# Tuning a minibinder against a PIG-L family deacetylase

The target is a bacterial PIG-L family deacetylase, possibly one domain of a larger protein. The binding site is a largely helical surface with adjoining loops.

Target sequence: MTKRVLVVAAHADDETLGCGGTIAMHVSQGDSVTVMFMTDGVSSRNNNSDDSSRRKTASNQAMTALGVSDVRQLNFPDNKMDSVPLLDVVKHIEIVIDDIKPEIVYTHFALDLNVDHRVTHSAVMTACRPLSWSSIKKILSFEVLSSTEWNSSSIEQFFPNYIVDISDFWNKKLAALKCYDDEMRKFPHSRSYKCVEALAILRGASHGFNKAEAFTVERILAE

Starting minibinder: MKEKKYTDEETRQTTRFFRYILRELRRIRRANPDEDTPRGRHAHEALEEVMNLRDEFLEEARQ

All structures and binding outcomes here are computed, not measured. Residues numbered up to 63 are the binder's, and higher numbers are the target's. Each round mutates the baseline, the best design so far.

## Round 1

What impact do I21V and H42N have on binding strength?

Predicted strength increases greatly. On helix 1, the shorter V21 keeps target L202 but gives up L199. On helix 2, N42 retains histidine's G208 contact and hydrogen bond to the F209 backbone, while leaving A205 and N210. Smaller side chains may seat the helices better, though neither mutation can be credited alone. Both enter the baseline.

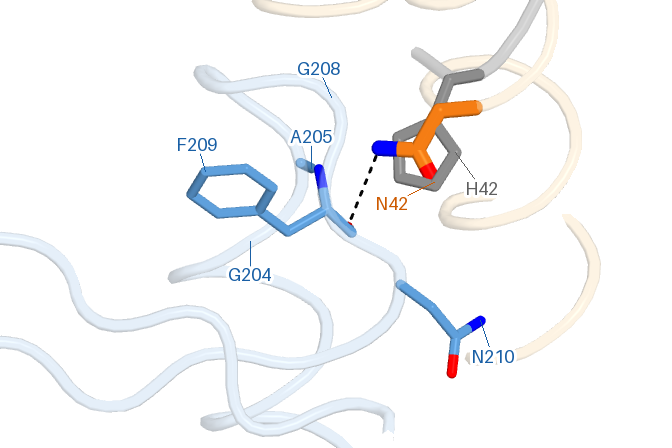
H42N near target G208 and F209, with the old side chain gray, the new one orange and target residues blue. Throughout, dashed lines are the polar contacts of just the one model drawn; the text goes by what most predictions agree on, which may be fewer bonds.

## Round 2

Do E24F and I28V help, hurt or make no difference?

They hurt predicted binding badly. In the baseline, helix 1 lays E24 against target L202 and I28 against A205 and S206. The variant cannot be placed reliably, so added bulk at 24 and lost reach at 28 are both suspects.

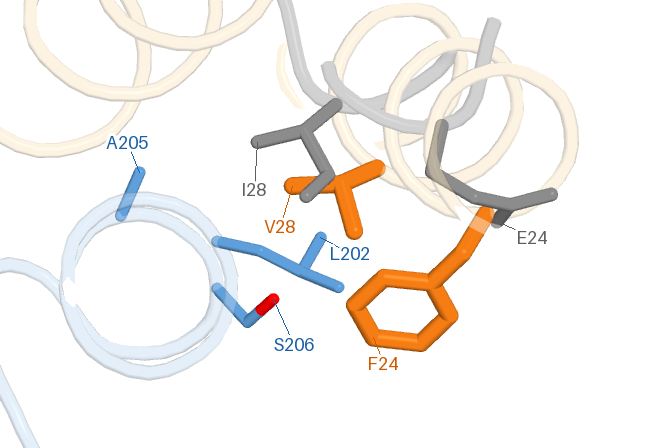
E24F and I28V beside target L202, A205 and S206.

## Round 3

Is the E10Q, T14S variant stronger or weaker than the baseline?

Much weaker, by prediction. On helix 1, Q10 touches target P188 just as glutamate does. S14 trades threonine's C195 contact for P188, hydrogen-bonding to its backbone, while binder F18 moves from K194 to F187. This repacking may cost more than the new bond supplies.

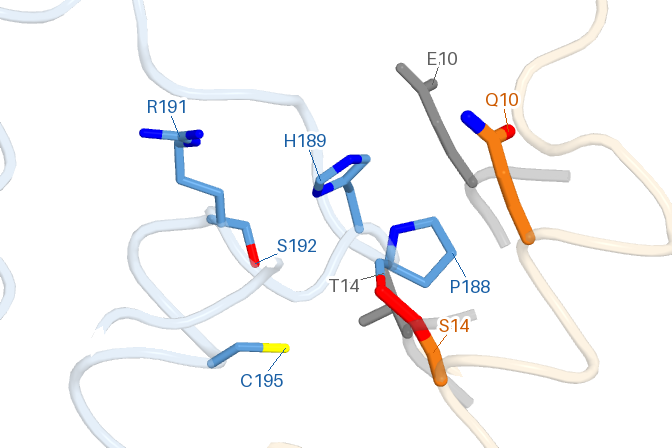
E10Q and T14S near target P188, H189 and C195.

## Round 4

How do Q13S and F17V affect binding strength?

Computed strength falls sharply, and no dependable pose emerges. Baseline Q13 rests on target W150, and F17 nestles among L145, C195 and L199. Shortening both probably strips helix 1 of nonpolar contact.

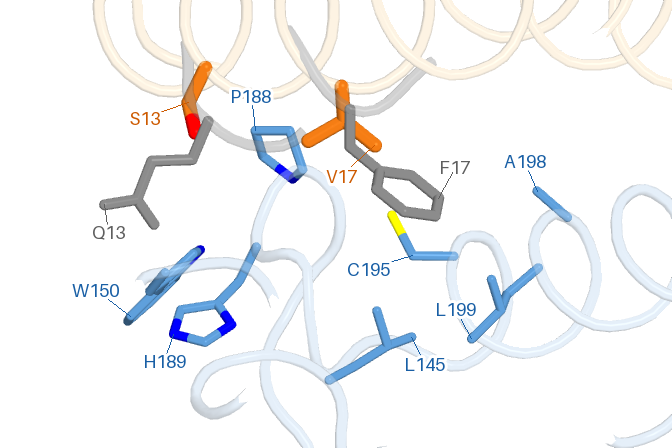
Q13S and F17V near target L145, W150, C195 and L199.

## Round 5

Are T14A and N42R helpful, harmful or neutral?

Very harmful to modelled binding. R42 adds a hydrogen bond to the target's N210 backbone, but A14 leaves C195 for P188, and binder F18 loses K194 and A198. The resemblance to round 3 suggests that shrinking T14 unsettles helix 1, although neither round isolates it.

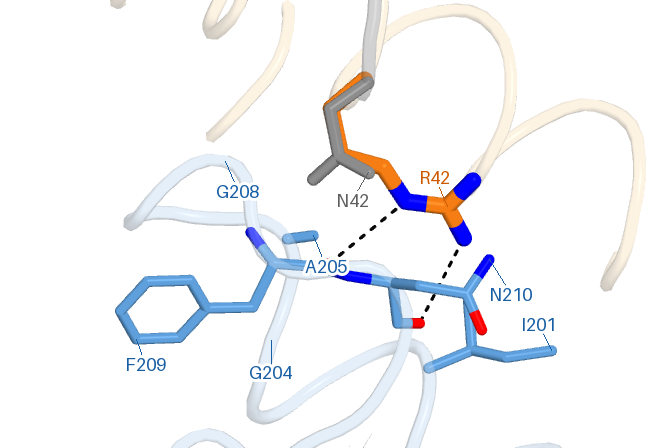
N42R beside target G208, F209 and N210.

## Round 6

Does E49A make a stronger or weaker binder?

A far weaker one is predicted. On helix 2, E49 lies against target I201 and forms a salt bridge with K211, despite the like-charged E197 nearby. Alanine has no charge and only grazes I201. Escaping the repulsion apparently cannot repay the loss of a long side chain.

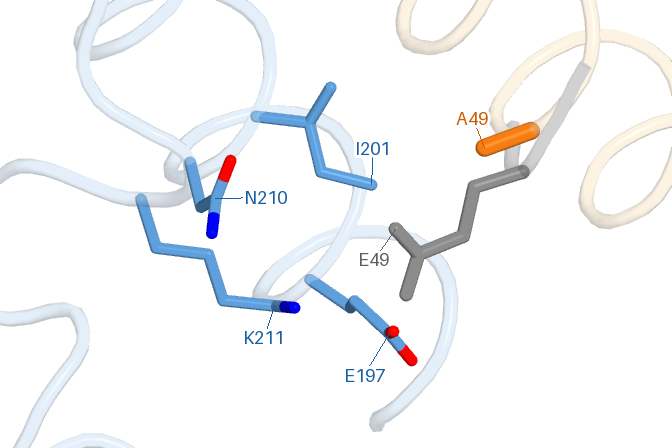
E49A among target E197, I201 and K211.

## Round 7

What does A46V do to binding strength?

Predicted strength drops steeply. A46, on helix 2, only brushes target I201 and A205, which might look like room to grow. Yet valine yields no trustworthy pose, suggesting a gap too tight for a branched side chain.

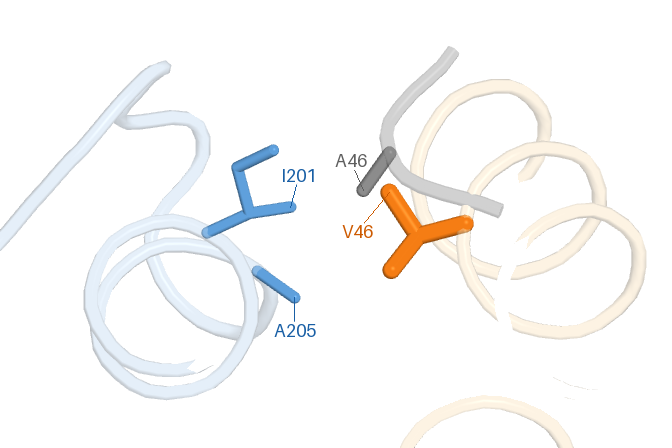
A46V facing target I201 and A205.

## Round 8

Do N42E and A46S help, hurt or leave binding alone?

They hurt severely in the prediction, leaving the pose uncertain. Unlike asparagine, glutamate cannot donate a side-chain hydrogen bond, which may matter beside the target's F209 backbone. Serine adds a hydroxyl near I201 and A205, and this round cannot separate the two effects.

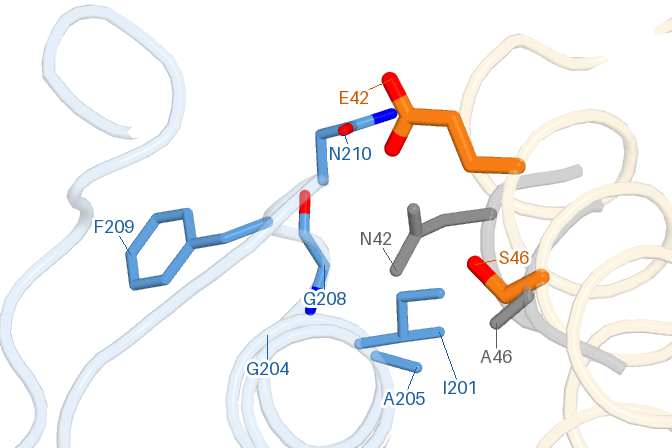
N42E and A46S near target I201, A205, G208 and F209.

## Round 9

Is the E60F variant stronger or weaker than the baseline?

It is expected to be much weaker. Late in helix 2, E60 forms a salt bridge with target K194. Phenylalanine meets P188 instead, the pose shifts, and binder F18 loses K194 and A198. The charge pair may help hold the binder in register.

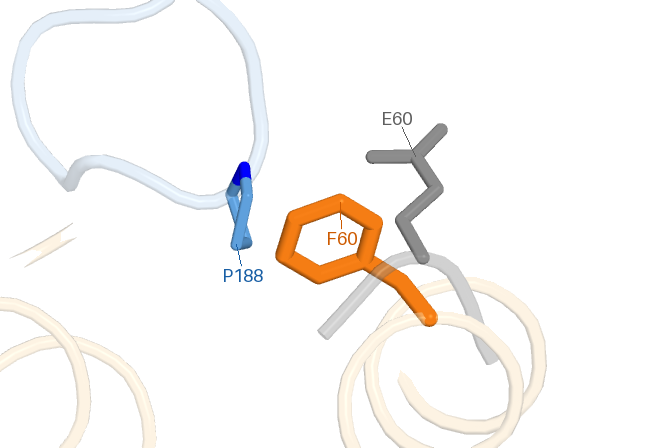
E60F near target P188, with the old binder laid onto the new pose.

## Round 10

What impact do Y20F and E24S have on binding strength?

Modelled strength decreases greatly, with no reliable placement. In the baseline, Y20 skims target L202 and E24 leans on it. Either the missing tyrosine hydroxyl or the shorter side chain at 24 could be responsible.

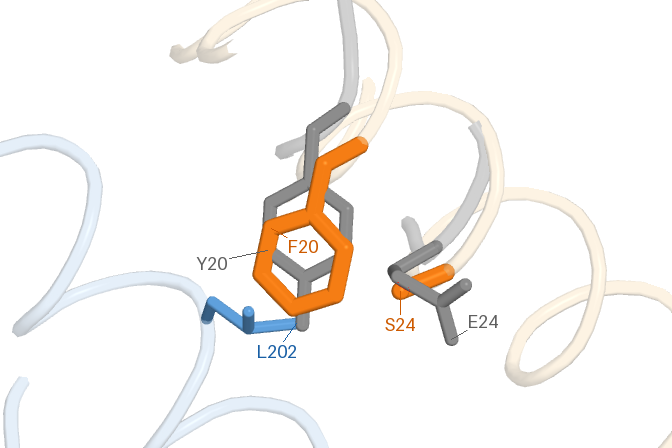
Y20F and E24S beside target L202.

## Round 11

Does Y20W help, hurt or make no difference?

It helps predicted binding. Where tyrosine only skims target L202, tryptophan spreads across I155, E156, L199 and L202. Its larger ring plausibly covers more nonpolar surface. Binder E49 loses its K211 salt bridge but keeps I201, hinting that packing matters more there. Y20W joins the baseline.

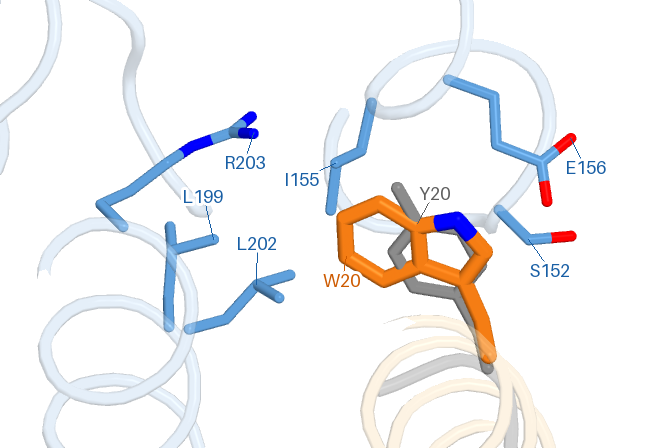
Y20W among target I155, E156, L199 and L202.

## Round 12

Is the H44A, A46S variant stronger or weaker?

Neither: it is predicted to be about on par, and the baseline stays. Position 44 makes no lasting target contact with either residue, and S46 brushes I201 and A205 as alanine does. This tolerance points toward N42E as the problem in round 8, though the baseline has since changed.

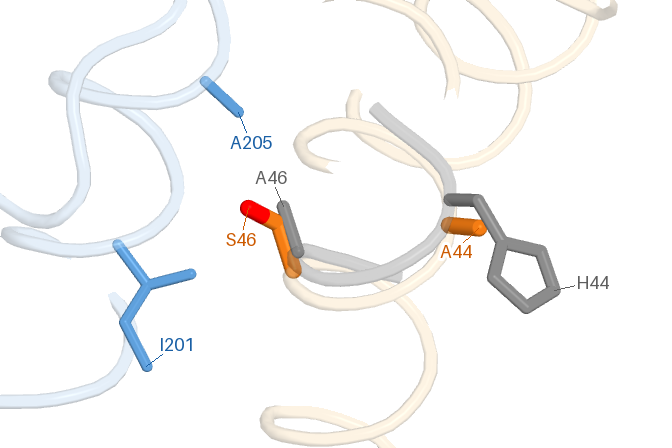
H44A and A46S, with target I201 and A205.

## Round 13

How do F18Y and R23F affect binding strength?

Computed strength plunges, and the pose is unresolved. On helix 1, baseline F18 sits against target K194, C195 and A198, while R23 pairs with E156. Tyrosine may force a hydroxyl into a snug spot, and F23 cannot form the salt bridge. Either could explain the loss.

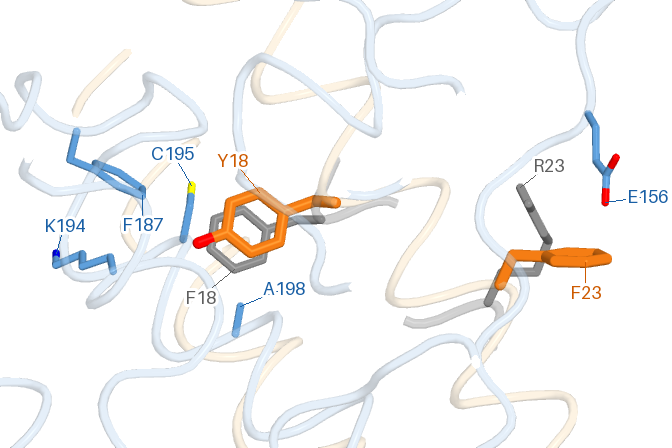
F18Y and R23F near target E156, K194, C195 and A198.

## Round 14

Is E59A helpful, harmful or neutral?

Roughly neutral for predicted binding. Neither glutamate nor alanine at this helix 2 position holds a contact with the target, so little is at stake. The baseline is kept.

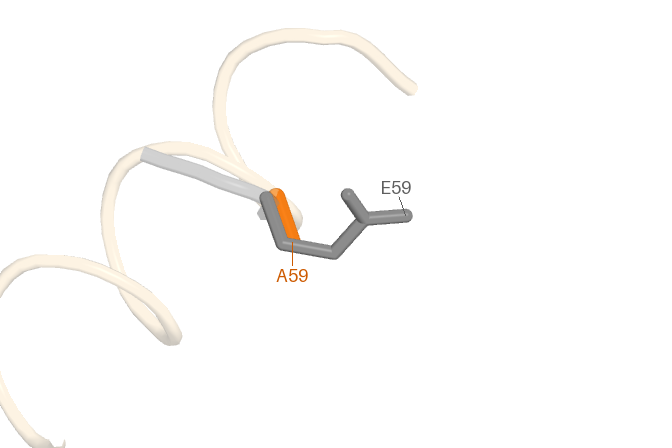
E59A, with no target residue close enough to draw.

## Round 15

Does A46T make a stronger or weaker binder?

A far weaker one in the prediction, with no convincing pose. Threonine branches at its beta carbon like valine, whereas the tolerated serine does not. Crowding against target I201 and A205 therefore seems a likelier cause than polarity.

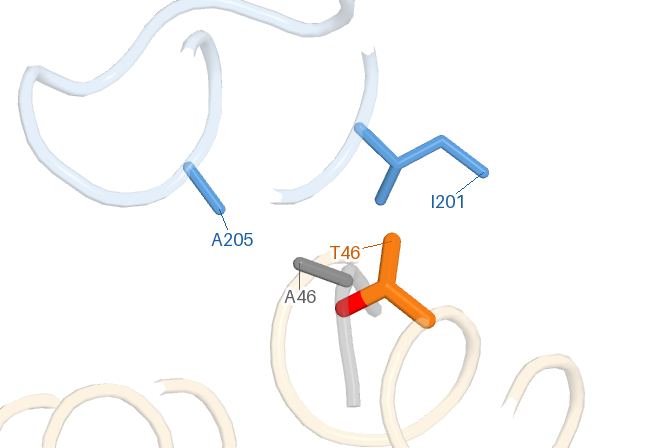
A46T facing target I201 and A205.

## Round 16

What does V50R do to binding strength?

Predicted strength falls heavily, and the binder finds no settled position. V50, on helix 2, fits against target A198 and I201. A long, charged arginine probably suits neither the space nor its nonpolar lining.

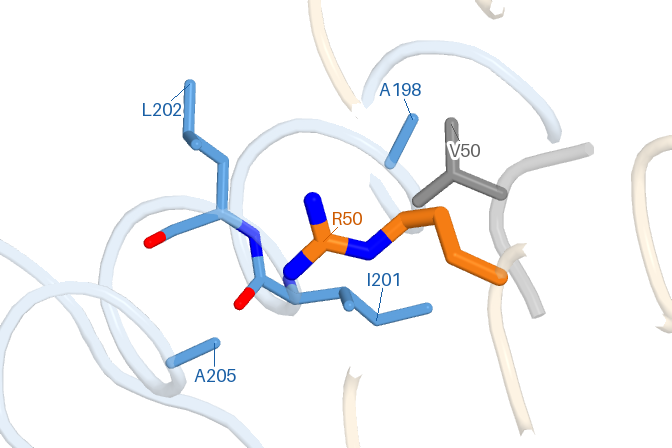
V50R near target A198, I201, L202 and A205.

## What this target wants

The best design comes from round 11 and carries Y20W, I21V and H42N. Its modelled interface is confident, and it is predicted to bind far better than the starting design.

Final sequence: MKEKKYTDEETRQTTRFFRWVLRELRRIRRANPDEDTPRGRNAHEALEEVMNLRDEFLEEARQ

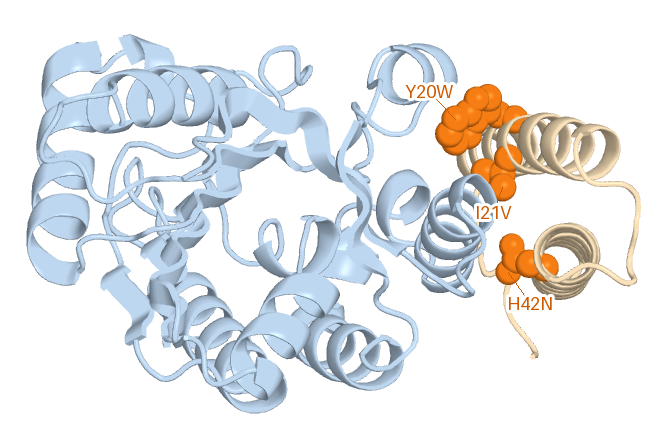
The final complex, with the target pale blue, the binder pale orange and side chains that differ from the start as orange spheres.

The predictions favor a nonpolar core on the target helix spanning K194 to S206. Binder F17 and F18 flank C195, V21 and L25 meet L202, and V50 and L53 cover A198. The broad ring of W20 links this surface to I155. Single mutations also support a tiny side chain at 46, a long one at 49 against I201, and glutamate at 60 opposite K194.

Around the edge, the favored design pairs R23 with target E156 and hydrogen-bonds R39 and N42 to the S206 and F209 backbones. Positions 44 and 59 appear tolerant.

The predictions disfavor beta branching at 46, alanine at 49, arginine at 50 and phenylalanine at 60. Shrinking T14 or F17, replacing E24, adding a hydroxyl to F18 and putting a charge at 42 also look risky, though each is tested only alongside another mutation.